# Mutating a nanobody against an SHSP domain-containing protein

Target, an SHSP domain-containing protein from Actinomycetota: MMADGFNPQEMIDRFRERAEAVKKRNLPAVGGEERRLFIEQAERDFMDFSIISDASATLENGILTLSIDLRPPDSQSGEQG

Starting nanobody, numbered sequentially like the target: QVQLQESGGGLVQAGGSLRLSCAASGHTRYLGITGWFRQAPGKEREFVGAINLDDGSTSYADSVKDRFTISRDNAKNTVYLEMNNLKPEDTAVYYCAAAYILGWDVTGDDLYVYWGQGTQVTVSS

The predicted pose of the binder on its target:
């Protein structure tokens, strides 16, 4: 009720779109510090957007819960996280 | 967030072979690329090769092409650098490095976020 009009999956999908868009950014025609800062920001953005984009979301009684499993994948037995 | 550890360095005679390992731990899920760099005494760190972690494709510096091979074992989160026909000029500290993004110039060390501590490779003549 309090969160009506807010769809958690739509938000998560937008983070996936943002992550993909980071990959398509052009490096600016600058060098040195400006180039380095642009690259650092792109890497941070990609990681943050990707992590959120993999969230499982629940919305119950106006409380949004995002769960993101950051454990290393276990491929020894073919199990998936 | 991601820790990288190289291993497998050592002393080898010219013409010999050596395989380096780069073990990744932590949150490795979103890594897009692993690269190898090396730094000889008194020289700038230089690109050796890289592997795209999405499709497994590889690229190499001209100086090592046809002698070095990069491969991976996804089960162990490990990337390998197999070095064959080693020459004294291959003597260097070898670093593995990783980043989340690929699609820019993979040879630039400023594009890699995570770095190992390095492993020494010495090729005697």
């Amino acid at each position: 009720m309090m969160a009506d009009g807010f769809n958690p999956q739509e938000m998560i999908d937008r983070f996936r779109e943002r992550a993909e868009a980071v990959k398509k950014r052009n490096l600016p025609a600058v060098g040195g510090e400006e180039r380095r800062l642009f690259i650092e920001q792109a890497e941070r953005d990609f990681m943050d957007f990707s992590i959120i984009s993999d969230a499982s979301a629940t919305l119950e009684n106006g409380i949004l819960t995002l769960s993101i499993d950051l454990r290393p994948p276990d491929s020894q037995s073919g199990e998936q996280g | 967030q991601v820790q990288l550890q190289e291993s497998g360095g050592g002393l080898v005679q010219a013409g010999g072979s050596l395989r380096l390992s780069c073990a990744a731990s932590g949150h490795t899920r979103y890594l897009g690329i692993t690269g190898w760099f090396r730094q000889a005494p008194g020289k700038e760190r230089e690109f050796v090769g890289a592997i795209n972690l999405d499709d497994g494709s590889t690229s190499y510096a001209d100086s090592v092409k046809d002698r070095f091979t990069i491969s991976r074992d996804n089960a162990k989160n490990t990337v390998y650098l197999e070095m064959n026909n080693l020459k004294p000029e291959d003597t260097a500290v070898y670093y593995c490095a990783a980043a989340y993004i690929l699609g820019w110039d993979v040879t630039g060390d400023d594009l890699y976020v995570y770095w190992g501590q390095g492993t020494q490779v010495t090729v005697s003549s």

Every structure and every effect on binding described here comes from computation, not experiment.

## A99Y

The starting nanobody is the first template. Its CDR3 residue A99 grazes target E43. Would A99Y leave it binding any differently?

Prediction: No, essentially no differently. Tyrosine also only grazes E43, so its ring seems to add little, although binder L102 now rests against target K23.

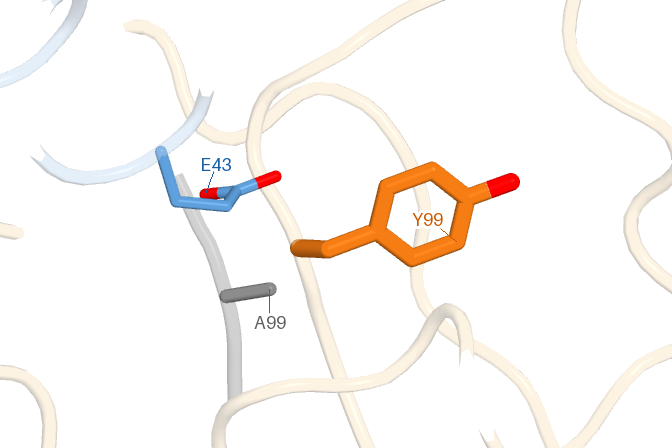
A99Y beside target E43, with the old side chain gray, the new one orange and target residues blue. Throughout, dashed lines are the polar contacts of just the one model drawn; the description keeps to bonds found in a majority of the models.

## R29Q and L111Q

Binder R29, in CDR1, forms a salt bridge with target D54, and L111, in CDR3, lies against target I39. Does changing both to glutamine make a weaker binder?

Prediction: No, binding is about unchanged. Q29 only brushes target D54, as Q111 does target R35 and I39. Neither original contact appears essential.

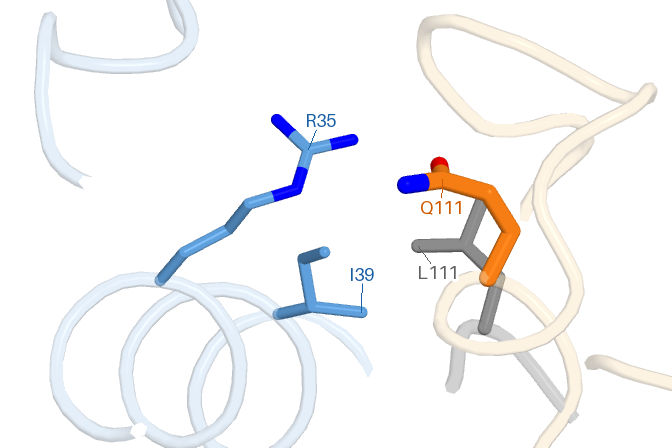
L111Q with target R35 and I39.

## Y30F and Y100Q

Binder Y30, in CDR1, meets target S50, I51 and D54, hydrogen bonding to the last. Binder Y100, in CDR3, covers target E43, F46 and M47, with a backbone hydrogen bond to E43. Would swapping in Y30F and Y100Q be an upgrade?

Prediction: No, more of a wash. F30 contacts target M47, S50 and I51 but loses D54. Q100 gives up target M47 and adds hydrogen bonds to E43. Gains and losses may cancel.

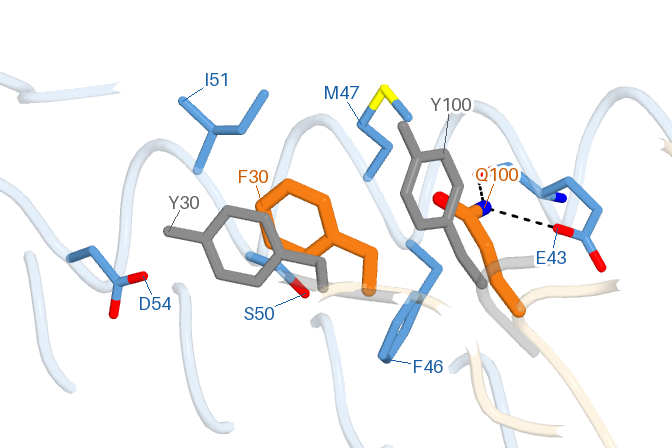
Y30F and Y100Q with target E43, F46, M47, S50, I51 and D54.

## A99E

Binder A99 sits just within reach of target E43. How does the A99E variant stack up against the template?

Prediction: Behind it. No reliable pose emerges, so there are no contacts to interpret. Repulsion between the new glutamate and target E43 is a plausible cause.

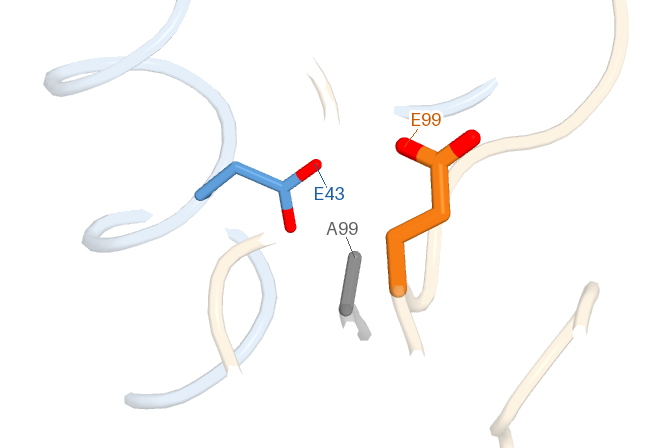
A99E with target E43.

## V113L

Binder V113, in CDR3, leans on target E43. Would the nanobody bind better or worse after V113L?

Prediction: Neither, it should be similar. Leucine leans on the same residue, and its extra carbon apparently finds nothing more to do.

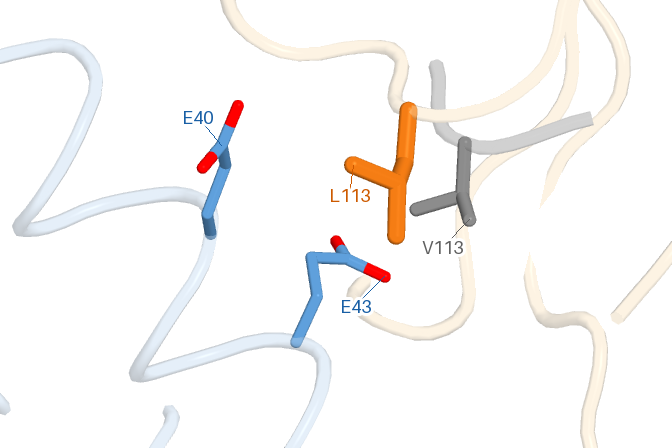
V113L with target E40 and E43.

## R29Y

Binder R29 pairs its positive charge with target D54. Would the R29Y variant bind less well than the template?

Prediction: No, about as well. Tyrosine trades the salt bridge for contact with target P73. Together with the earlier glutamine variant, this suggests that the bridge is dispensable.

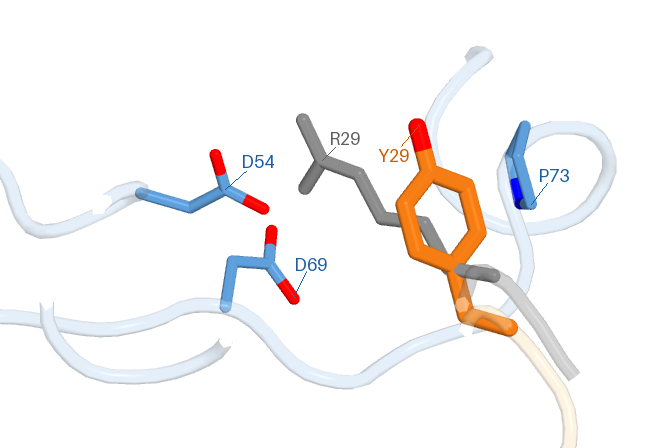
R29Y with target D54, D69 and P73.

## W104D

Binder W104, in CDR3, lies on the hydrophobic target residues L27, F38 and I39. Would W104D leave the nanobody binding any differently?

Prediction: No, essentially no differently. Aspartate only skims L27, and the nanobody shifts on the target. The contacts do not explain why losing the large ring costs so little.

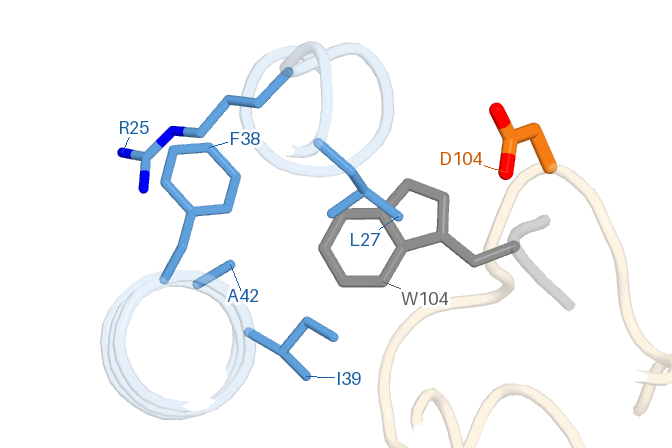
W104D with target R25, L27, F38, I39 and A42.

## I101L

Binder I101, in CDR3, fits against target A42, E43 and F46, with a backbone hydrogen bond to E43. Does I101L make a weaker binder?

Prediction: No, binding is about unchanged. Leucine keeps these contacts and also reaches target V22 and K23. The two isomers seem to suit this largely nonpolar spot similarly.

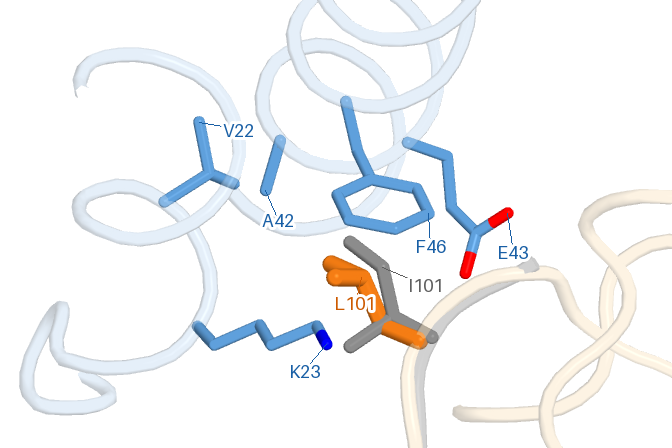
I101L with target V22, K23, A42, E43 and F46.

## L111N

Binder L111 makes a hydrophobic contact with target I39. Suppose asparagine takes its place. Would that be an upgrade?

Prediction: No, more of a wash. N111 hydrogen bonds to target R35 instead, perhaps making up for the lost packing.

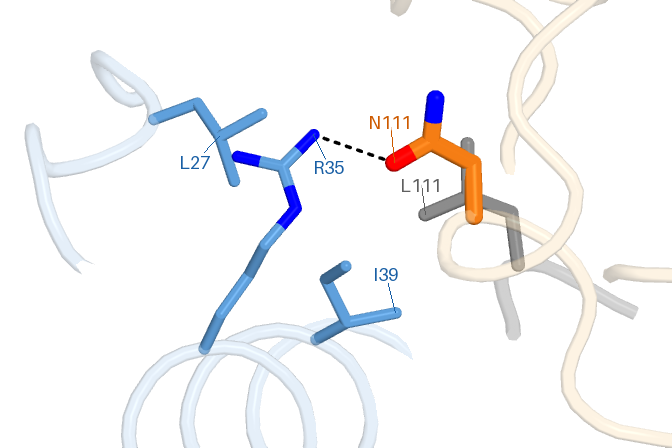
L111N with target L27, R35 and I39.

## H27E and W104I

Binder H27, in CDR1, lightly touches target I51 and L70, while binder W104 covers target L27, F38 and I39. How does a variant with H27E and W104I compare with the template?

Prediction: Roughly level. The pose changes, E27 settles against target M47, and I104 has no lasting contact. Position 104 again appears tolerant, though the two effects cannot be separated.

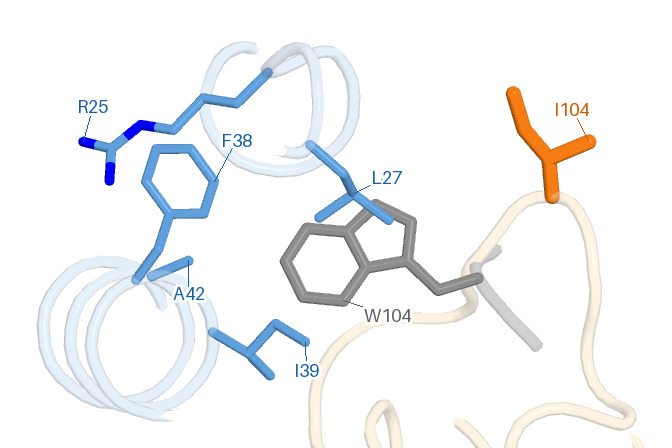
W104I with target R25, L27, F38, I39 and A42.

## Y114F

Binder Y114, in CDR3, has no consistent contact with the target. Would the nanobody bind better or worse after Y114F?

Prediction: Neither, it should be similar. Phenylalanine also finds no steady partner, so the hydroxyl seems unimportant. The pose shifts and binder D54, in CDR2, forms a salt bridge with target K23, without evident net benefit.

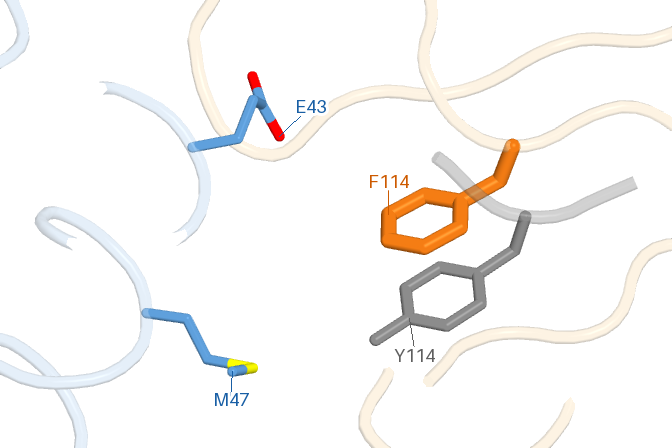
Y114F with target E43 and M47.

## G26S

Binder G26, in CDR1, makes no stable contact with the target. Would the G26S variant bind less well than the template?

Prediction: No, about as well. Serine is equally disengaged, which probably explains the tolerance. The template is still the starting nanobody.

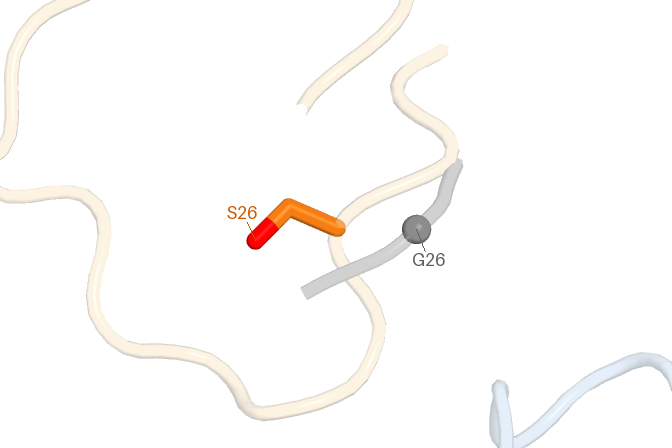
G26S, with the old binder laid onto the new pose and no target residue close enough to draw.

## I101V and G108L

Binder I101 contacts target A42, E43 and F46, while binder G108, also in CDR3, has no steady partner. Would I101V with G108L leave the nanobody binding any differently?

Prediction: Yes, more strongly, and this variant becomes the template. V101 keeps the old contacts, including the backbone hydrogen bond, and adds target V22 and K23. L108 just reaches target R35. Elsewhere, binder D54 forms a salt bridge with target K23, and binder W104 leaves target I39. The smaller valine may let the loop seat more closely, but neither mutation is tested alone, so the credit belongs to the pair.

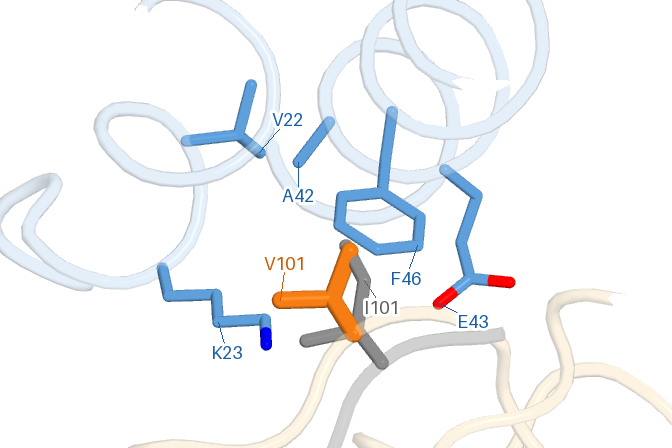
I101V with target V22, K23, A42, E43 and F46.

## A99F

In the new template, binder A99 still grazes target E43. Does A99F make a weaker binder?

Prediction: Yes, weaker. F99 presses on E43, and binder L102, W104 and D110 gain packing against target K23, I39 and R35 respectively. However, binder D54 loses its salt bridge to K23. The ring may disturb how this template sits, though bulk alone is an incomplete explanation, since the starting template tolerates tyrosine.

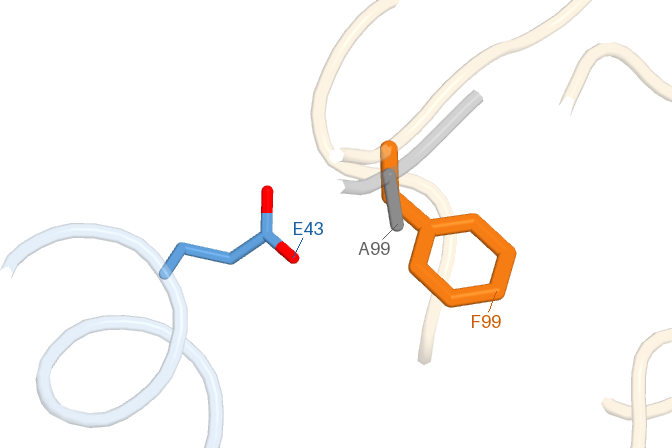
A99F with target E43.

## V101H

Binder V101 nestles among target V22, K23, A42, E43 and F46. Would swapping in histidine be an upgrade?

Prediction: No, a downgrade. H101 only skims K23, E43 and F46, and the backbone hydrogen bond to E43 disappears. Binder W104 regains target I39, but binder D54 loses its bridge to K23, and binder R29 loses a hydrogen bond to the backbone of target D69. A polar ring probably fits poorly where valine, leucine and isoleucine are all accommodated.

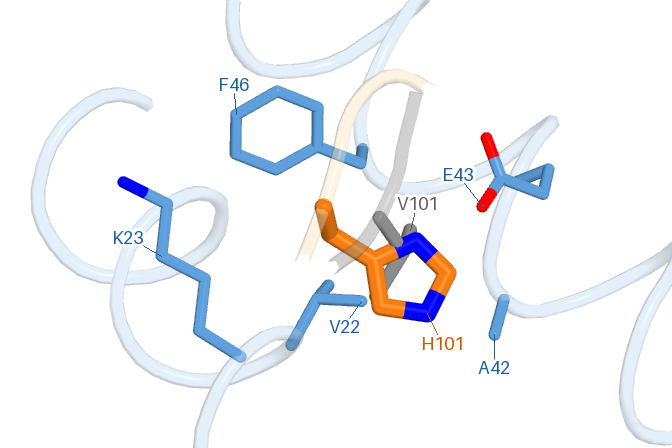
V101H with target V22, K23, A42, E43 and F46.

## L102D

Binder L102, in CDR3, makes only glancing contact with target K23. How does the L102D variant stack up against the template?

Prediction: Ahead of it, so L102D joins the template. Aspartate lies against K23 and forms a salt bridge with it. The likely reason is charge complementarity: a carboxylate can pair with the lysine's positive tip, which leucine cannot do.

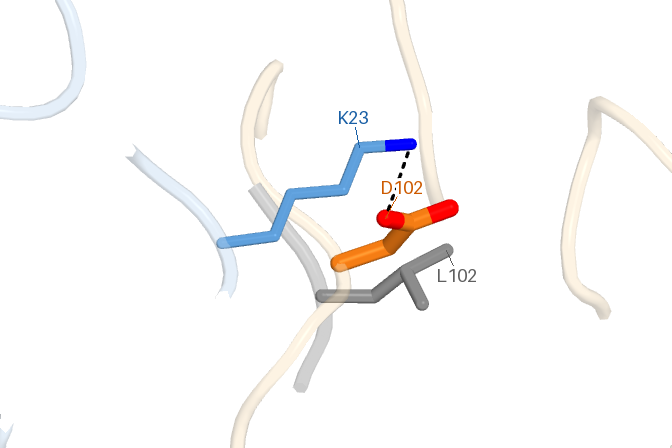
L102D with target K23.

## G103S and L111F

Binder G103, in CDR3, brushes target K23, and binder L111 now rests on target L27 and I39. Would the nanobody bind better or worse after G103S and L111F?

Prediction: Worse, apparently. S103 contacts K23 and hydrogen bonds to its backbone, while F111 adds target R35. Binder W104 regains target I39, and binder V101 loses target A42. These mostly added contacts do not explain the decline, and neither mutation can be singled out.

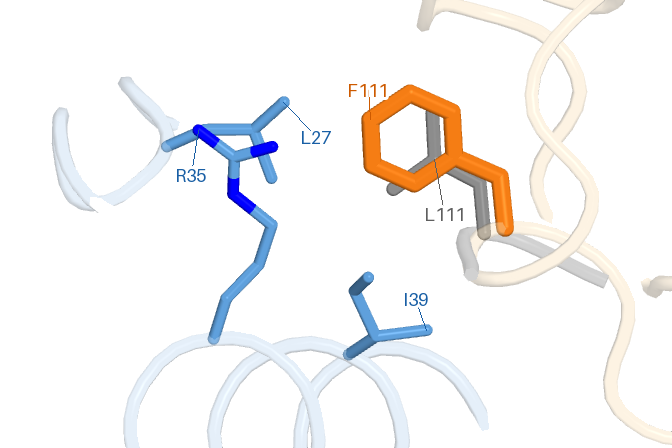
L111F with target L27, R35 and I39.

## Y100N

Binder Y100 spans target E43, F46 and M47, with a backbone hydrogen bond to E43. Would the Y100N variant bind less well than the template?

Prediction: No, it would bind better, and Y100N is kept. Asparagine preserves those contacts and adds a hydrogen bond to E43. Binder Y30 gains target M47, while binder R29 loses its bridge to target D54 and binder V101 loses target A42.

A short amide may help by bonding to E43 while staying against M47. Glutamine also bonds to E43 in the earlier, level variant, but it loses M47 and comes with Y30F on a different template, so the comparison is only suggestive.

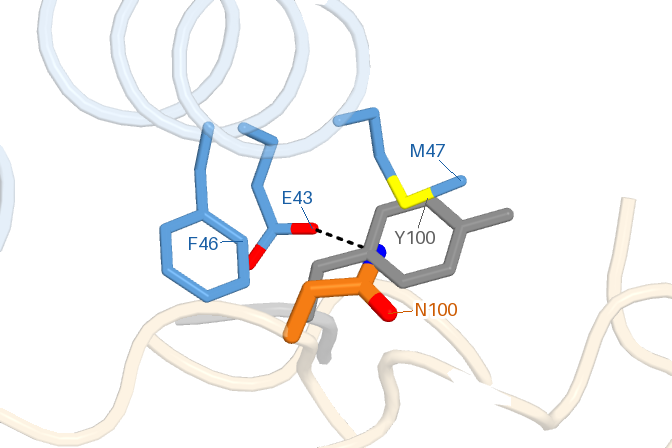
Y100N with target E43, F46 and M47.

## Y100N, I101V, L102D and G108L together

The best design carries these four CDR3 mutations. It is predicted to bind far better than the starting nanobody, and its interface is modelled with confidence.

Final nanobody: QVQLQESGGGLVQAGGSLRLSCAASGHTRYLGITGWFRQAPGKEREFVGAINLDDGSTSYADSVKDRFTISRDNAKNTVYLEMNNLKPEDTAVYYCAAANVDGWDVTLDDLYVYWGQGTQVTVSS

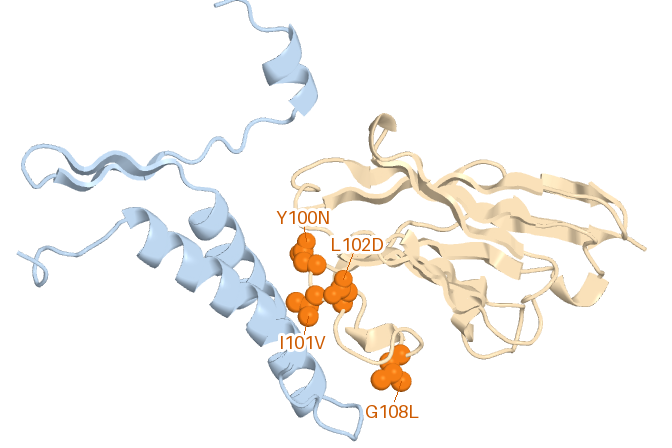
The whole final complex, with the target pale blue, the binder pale orange and the side chains that differ from the start as orange spheres.

## What this target wants from a binder

The predictions favor an interface centered on binder positions 100 to 102. Position 100 does best with a short amide that hydrogen bonds to target E43 while touching F46 and M47. Position 101 suits a branched aliphatic side chain against target V22, K23, E43 and F46, with valine favored in combination with leucine at binder position 108. Position 102 benefits from an acid facing target K23, which binder D54 also engages.

Around this center, binder Y30 meets target M47, S50, I51 and D54, binder D110 pairs with target R35, and binder V113 rests on target E43. Binder W104 and L111 cover the hydrophobic patch around target L27, and binder R29 bonds to the backbone of target D69. Positions 29, 104, 111 and 113 all accept substitutions in the starting template, so a visible contact need not be an essential one.

The predictions argue against glutamate at binder position 99, near target E43. In the later templates they also disfavor phenylalanine at 99, histidine at 101, and G103S combined with L111F. Overall, they favor compact side chains matched to the local chemistry over simply adding contacts.